Reshaping an antibody against an SH3 domain-containing protein

Our antibody Fv covered a surface made mostly of loops, with short stretches of helix and strand, on an SH3 domain-containing protein from unclassified Roseitalea. Aromatic and aliphatic side chains lay there among several acidic ones.

The target sequence was: MFFQFPPDTIVLGRMRYERPYENPISVRAGDAVRLDEVESKSTDIIGWVWCRGRDGREGWTPQAWLERRGEEWVIQRDFSALELNVEPGDRFLAHFGESGFLFVENARGEKGWVPDGAVELAVN

The starting antibody was: VH: QVQLVQSGAEVKKPGSSVKVSCKASGGILYFRTVSWVRQAPGQGLEWMGGILPFRDTINYAQKFQGRVTITADESSAYMELSSLRSEDTAVYYCATPSSSPERIYFHYWGQGTLVTVSS VL: DIQMTQSPSTLSASVGDRVTITCRASQNIDYKLAWYQQKPGKAPNLLIYKIDKLHTGVPSRFSGSGSGTEFTLTISSLQPDDLATYYCQQGYETPTFGQGTKVEVK

In silico complex, binder last:
Amino acid sequence: MFFQFPPDTIVLGRMRYERPYENPISVRAGDAVRLDEVESKSTDIIGWVWCRGRDGREGWTPQAWLERRGEEWVIQRDFSALELNVEPGDRFLAHFGESGFLFVENARGEKGWVPDGAVELAVN
Amino acid sequence: QVQLVQSGAEVKKPGSSVKVSCKASGGILYFRTVSWVRQAPGQGLEWMGGILPFRDTINYAQKFQGRVTITADESSAYMELSSLRSEDTAVYYCATPSSSPERIYFHYWGQGTLVTVSS
Amino acid sequence: DIQMTQSPSTLSASVGDRVTITCRASQNIDYKLAWYQQKPGKAPNLLIYKIDKLHTGVPSRFSGSGSGTEFTLTISSLQPDDLATYYCQQGYETPTFGQGTKVEVK
């Protein structure tokens, strides 16, 4: 499910996470993507489907951001599947969440996804 | 270099239950699907089920539905098989893929846990 | 469930022989096929995934081929360390394994 964090929400790394892909799918709203139904069945992560963009890059893509147009799928928002590495104690600015992953920004200004289990809200 | 370590061998009576644990060095199982595969003496490999711990997403093979319970915490996964019969005598393995979202290739295996069911 | 049938069940070969093991699926499994090697008293080891991709550290004498429903594991020149039981496994849906092929010394 999609949700937004209040402005300036900080999350802290609590478990080490290594991103699995270095150059995954990156697309703009309105771009067509090819959904691979067979590969999409190879994960237990609900809400994400495996897609390929026109430039050949692939990655896990939020199913809720796709609309079917005839025989193809169209992404409804700008989307990059890039994830970020997490170390315990890392600080991130949290923007929004989708289907078990958070879209965040690290101290170097890099934006990407982390699993919600790798981070926790900062305690005041 | 993931290394999976399982709990020790067990001898059980018919009708009882057994719970086998699996732990990765460094506690990295939390983001990987952990599968359980068994092998009866002199027989082939049989997938029983799996869990993705941080999502608590659990799948069971139909044959074991109702008798197997698979759970996990942040460092370990567990498989419990109830109503044991002599044909449940087997080595039980845990196994994980190399990447966190994948559940279909078993890159790393535990050493196995022998469960013997006899009267 | 998808049935995986291996042939032969037992294979006798000499060191240096070319060994071929066949695996047949009861339906199309696309590229979702893996091969494992198991020595007595040990856990299985992944050899090949996605039909023909060698897992890290697997000797190049191992190769895989096939498509759809029929797949082959080949050992180009059998070595003493290769005497084991070999299993295919589909990952198209609920994972299932072939019954195994035991490779023995002739």
């Amino acid at each position: 499910m999609f949700f937004q964090f209040p402005p300036d929400t900080i999350v802290l790394g609590r478990m080490r996470y290594e991103r699995p892909y270095e150059n995954p799918i990156s697309v703009r709203a309105g771009d067509a993507v090819r959904l691979d139904e067979v590969e999409s069945k190879s994960t237990d992560i609900i809400g994400w489907v495996w897609c390929r963009g026109r430039d050949g890059r692939e990655g896990w893509t939020p199913q809720a951001w796709l609309e079917r147009r005839g025989e193809e799928w169209v992404i409804q928002r700008d989307f990059s599947a890039l994830e970020l590495n997490v170390e315990p104690g890392d600080r991130f600015l949290a923007h929004f969440g989708e289907s078990g992953f958070l879209f965040v920004e690290n101290a170097r200004g890099e934006k990407g996804w982390v699993p919600d289990g790798a981070v926790e809200l900062a305690v005041n | 270099q993931v290394q999976l370590v399982q709990s020790g061998a067990e001898v059980k009576k018919p009708g009882s239950s057994v719970k086998v644990s699996c732990k990765a060095s460094g506690g990295i199982l939390y983001f990987r699907t952990v599968s359980w595969v068994r092998q009866a003496p002199g027989q082939g490999l049989e997938w029983m089920g799996g869990i993705l711990p941080f999502r608590d997403t659990i799948n069971y093979a139909q044959k074991f539905q109702g008798r197997v319970t698979i759970t996990a915490d942040e460092s370990s996964a567990y498989m419990e098989l109830s109503s044991l019969r002599s044909e449940d005598t087997a080595v039980y393995y845990c196994a994980t893929p190399s990447s966190s979202p994948e559940r279909i290739y078993f890159h790393y295996w535990g050493q196995g846990t022998l469960v013997t069911v006899s009267s | 469930d998808i049935q995986m049938t291996q042939s032969p069940s037992t294979l006798s070969a000499s060191v240096g022989d070319r060994v071929t093991i066949t695996c047949r699926a009861s339906q199309n499994i696309d590229y979702k096929l893996a091969w494992y090697q198991q020595k007595p008293g040990k856990a299985p080891n992944l050899l090949i995934y996605k039909i023909d991709k060698l897992h890290t550290g697997v000797p190049s004498r191992f190769s895989g081929s096939g498509s759809g429903t029929e797949f082959t594991l080949t050992i180009s020149s059998l070595q003493p360390d290769d005497l084991a039981t070999y299993y295919c496994q589909q990952g198209y849906e609920t994972p299932t394994f072939g019954q195994g092929t035991k490779v023995e010394v002739k």

Every structure and every effect on binding was a computed judgment of the interface, never a measurement. Binder residues are marked VH or VL, and numbering runs sequentially along each chain.

Step 1. We began with VH Tyr30 to Asn, in CDR-H1, where the ring rested on target Met15. The variant ranked far worse than the start and could not be placed reliably on the target. A small amide was probably a poor substitute for a ring against methionine.

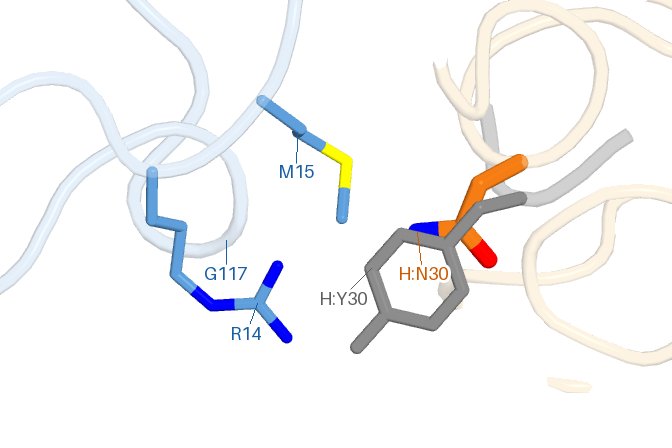
VH Tyr30 to Asn near target Arg14, Met15 and Gly117, with the old side chain gray, the new one orange and target residues blue. Here and below, any dashes link polar atoms that lie close in one sampled model; the description keeps to bonds found in a majority of the models.

Step 2. VH Arg55 to Tyr, in CDR-H2, came with VL Tyr31 to Trp, in CDR-L1. The arginine had formed a salt bridge with target Asp116, and the tyrosine a hydrogen bond with target Glu39. The calculation disfavored the pair. No dependable pose emerged, though losing partners for two carboxylates was a plausible cause.

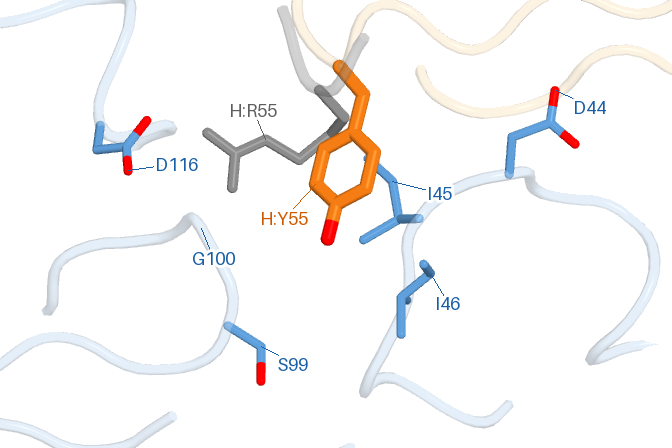
VH Arg55 to Tyr near target Asp44, Ile45 and Asp116.

Step 3. Next came VH Tyr30 to Ile and VL Tyr31 to Phe, at the contacts with target Met15 and Glu39 respectively. These ranked far worse than the start. The pose was uncertain, but isoleucine lacked the ring and phenylalanine the hydroxyl, and either loss could have mattered.

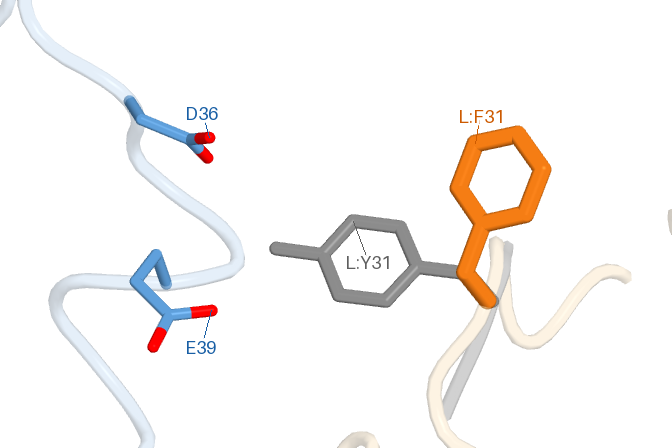
VL Tyr31 to Phe, laid onto the earlier design's pose, near target Asp36 and Glu39.

Step 4. VH Tyr30 to Trp, beside target Met15, was paired with VL Lys32 to Tyr. That lysine had touched target Val38 and formed a salt bridge with Glu39. The result ranked worse, and its placement was unclear. The bulkier ring or the missing charge may have been responsible.

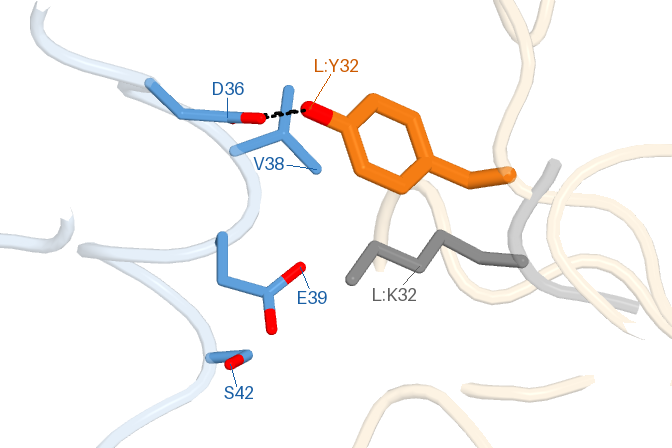
VL Lys32 to Tyr near target Val38, Glu39 and Ser42.

Step 5. This step combined VH Thr57 to Met with VH Pro101 to Asp. The threonine had hydrogen-bonded to the backbone of target Asp44, while the CDR-H3 proline lay on target Trp60 and bonded through its backbone to target Thr43. Strongly disfavored, the pair left the start as the running best. Without a trustworthy pose, we could only suspect the lost hydroxyl or the charge introduced beside tryptophan.

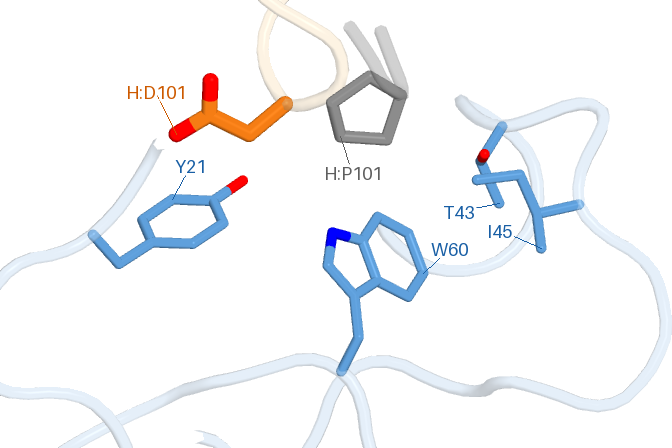
VH Pro101 to Asp, laid onto the earlier design's pose, near target Thr43, Ile45 and Trp60.

Step 6. VH Phe54 to Trp arrived with VH Ile104 to Ser. The CDR-H2 phenylalanine had nestled against target Ile45, Phe101 and Pro115, and the CDR-H3 isoleucine against target Ser42. This design ranked far better and became the running best. Tryptophan kept those contacts, reached target Gly100 and hydrogen-bonded to Asp116, while the serine hydrogen-bonded to target Ser42. Both apparently offered polar groups a partner, so neither could take sole credit.

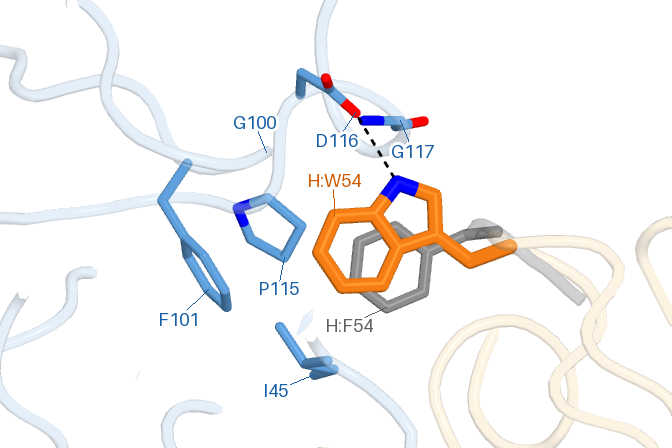
VH Phe54 to Trp near target Ile45, Phe101, Pro115 and Asp116.

Step 7. On that background came VH Tyr30 to Arg and VH Ser104 to Gly, at the contacts with target Met15 and Ser42. The calculation strongly disfavored them. Arginine still reached the methionine, but glycine made no lasting contact. Losing the ring, the serine's hydrogen bond or both probably accounted for the drop.

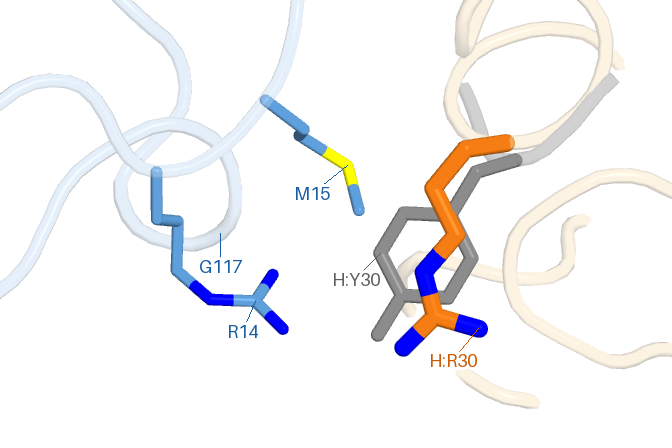
VH Tyr30 to Arg near target Arg14, Met15 and Gly117.

Step 8. VH Pro101 to Glu replaced a residue that now touched target Ile45 as well as Thr43 and Trp60. The ranking hardly moved, and proline stayed. Glutamate kept those contacts, met target Pro20 and hydrogen-bonded to Tyr17, but repulsion from target Glu83 may have canceled the gain.

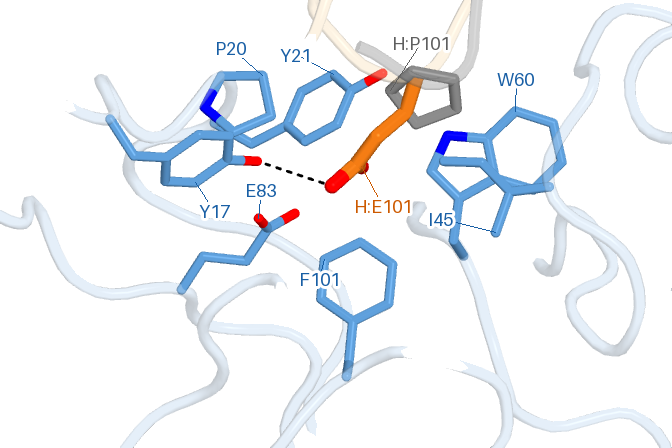
VH Pro101 to Glu near target Tyr17, Trp60 and Glu83.

Step 9. In CDR-L3, VL Gly91 to Thr changed a residue that only grazed target Ser42. The calculation favored this swap, and it was carried forward. Threonine made no persistent target contact, so its own contacts did not explain the result. VH Leu52 and Arg55 both gained contact with target Ile45, suggesting an indirect effect.

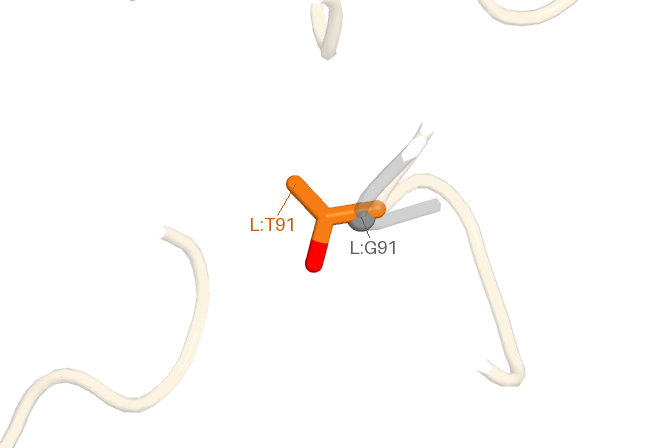
VL Gly91 to Thr, with no target residue near enough to draw.

Step 10. VH Pro101 to Tyr put a ring at the position touching target Thr43, Ile45 and Trp60. It ranked about level with the running best and was not kept. The ring added target Trp48 and Phe101, but VH Leu52 lost its packing and VH Ser104 its hydrogen bond, perhaps an even trade.

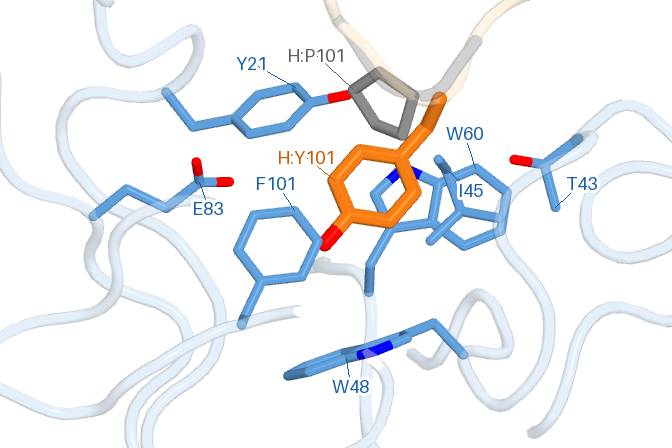
VH Pro101 to Tyr near target Ile45, Trp48, Trp60 and Phe101.

Step 11. VH Pro101 to Tyr returned alongside VH Ser99 to Lys, whose serine had touched target Pro20 and hydrogen-bonded to Tyr21. Together they ranked better, giving a new running best. Lysine lay along both target residues and bonded to the Pro20 backbone. The new tyrosine hydrogen-bonded to target Glu83, and VH Glu102 to target Tyr21 and Trp60. Since tyrosine alone had been neutral, lysine seemed to make the difference, possibly by settling the loop around that ring.

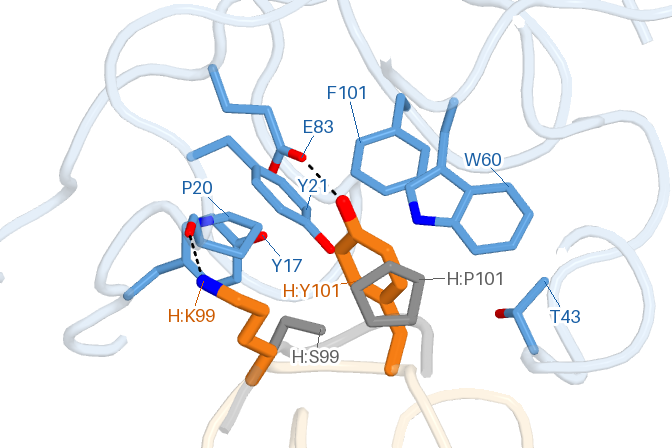
VH Pro101 to Tyr and VH Ser99 to Lys near target Pro20, Tyr21, Trp60 and Glu83.

Step 12. VH Phe31 to Thr was joined by VH Ser100 to Phe. The CDR-H1 phenylalanine had spanned target Met15, Tyr17, Pro115, Gly117 and Ala118, and the serine had touched Tyr17. The variant ranked far worse. Threonine retained only target Tyr17, and the new ring, against target Tyr17 and Pro20, apparently could not repay the lost packing.

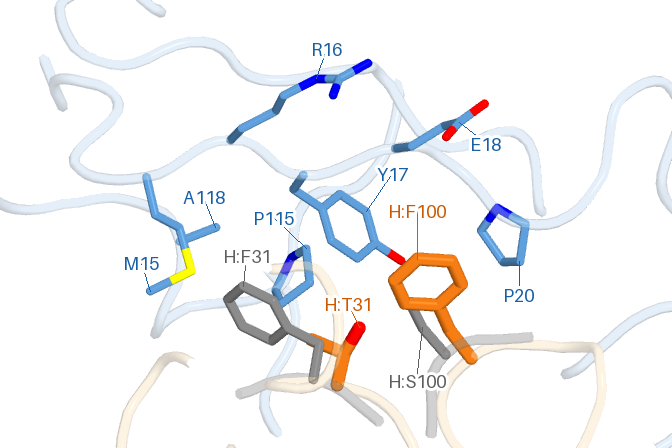
VH Phe31 to Thr and VH Ser100 to Phe near target Met15, Tyr17, Pro20 and Pro115.

Step 13. VH Ile28 to Leu altered a contact with target Met15, while VH Phe31 to Gly altered the broad contact beside it. The combination was heavily disfavored. Leucine shifted to target Arg16 and Glu18, and glycine held no steady contact. Although VH Tyr30 picked up target Gly117 and Ala118, the missing phenylalanine again seemed the likeliest cause.

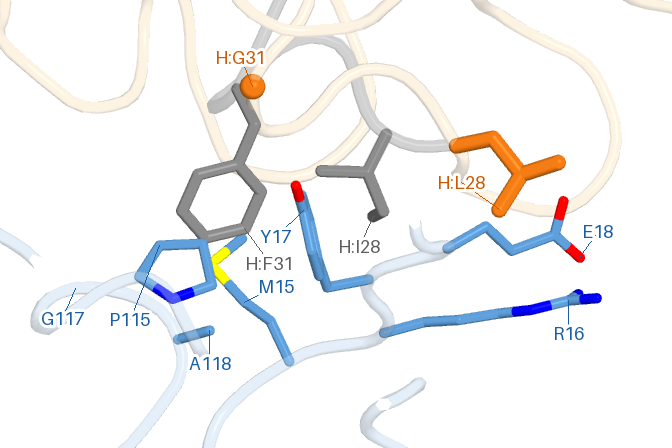
VH Phe31 to Gly and VH Ile28 to Leu near target Met15, Arg16, Tyr17 and Glu18.

Step 14. VH Arg55 to Tyr reappeared, now with VL Asp30 to Leu. The arginine had engaged target Ile45 and Asp116, and the aspartate target Val38. The calculation was indifferent, so neither was kept. Leucine stayed on the valine. Tyrosine lay against target Asp44, Ile45 and Ile46 and bonded to the Ile46 backbone, perhaps offsetting the lost salt bridge in this background.

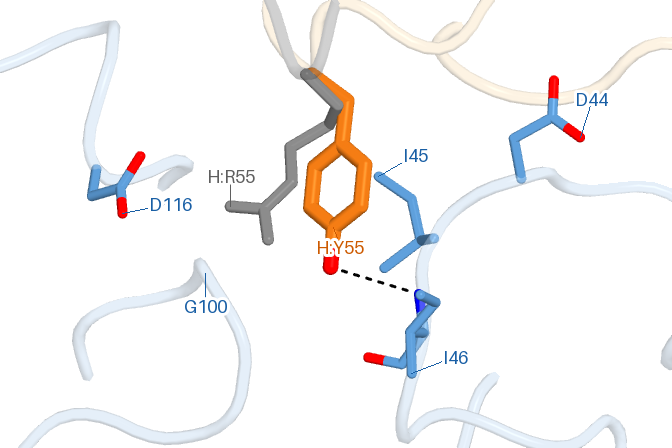
VH Arg55 to Tyr near target Asp44, Ile45, Ile46 and Asp116.

Step 15. VL Asp30 to Tyr changed the same neighbor of target Val38. It ranked about the same, and aspartate remained. The valine contact survived, and VL Tyr92 gained target Lys41. The position seemed to tolerate quite different side chains.

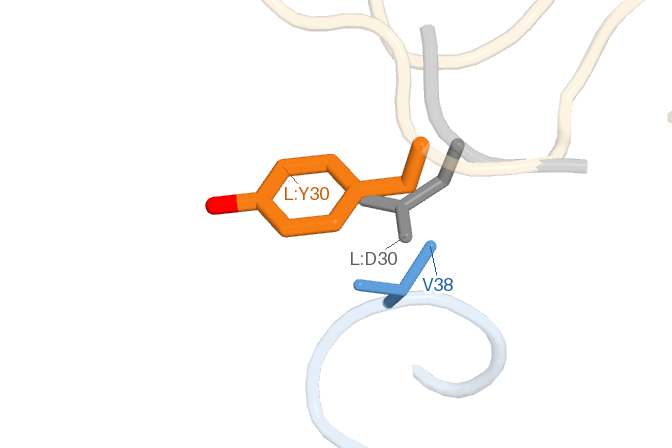
VL Asp30 to Tyr near target Val38.

The overall best was therefore the design from step 11, carrying VH Trp54, Lys99, Tyr101 and Ser104 with VL Thr91. It ranked far better than the start, with a confidently predicted interface.

Its sequence was: VH: QVQLVQSGAEVKKPGSSVKVSCKASGGILYFRTVSWVRQAPGQGLEWMGGILPWRDTINYAQKFQGRVTITADESSAYMELSSLRSEDTAVYYCATPSKSYERSYFHYWGQGTLVTVSS VL: DIQMTQSPSTLSASVGDRVTITCRASQNIDYKLAWYQQKPGKAPNLLIYKIDKLHTGVPSRFSGSGSGTEFTLTISSLQPDDLATYYCQQTYETPTFGQGTKVEVK

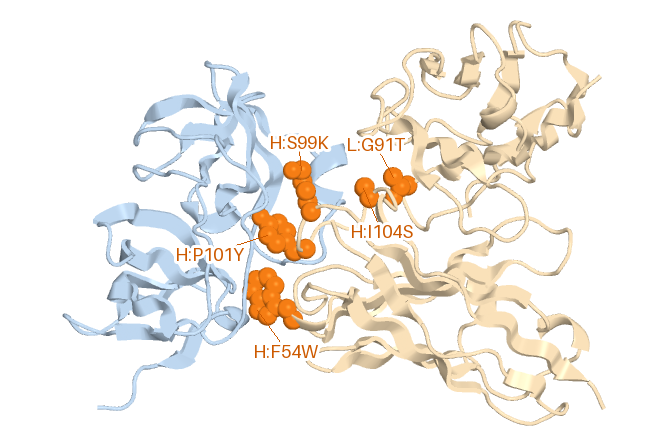
The whole final complex, with the target pale blue, the binder pale orange and side chains that differ from the start as orange spheres.

So what did this target want from a binder? The predictions favored aromatic rings on its nonpolar patches: VH Tyr30 and Phe31 around target Met15, and VH Trp54 against target Ile45, Phe101 and Pro115. In CDR-H3 they favored packing combined with hydrogen bonds, with VH Lys99 along target Pro20 and Tyr21 and VH Tyr101 reaching target Trp60 and Glu83. A small hydroxyl at VH 104, facing target Ser42, was favored together with the tryptophan, and threonine at VL 91 helped without a steady contact.

The preferred design also kept positive partners for target acids, notably VH Arg103 for Asp44 and VL Lys32 for Glu39. VL 30 looked permissive. The predictions argued against replacing VH Tyr30 and, on the evidence of paired swaps only, against shrinking VH Phe31 or disturbing VL Tyr31 and Lys32.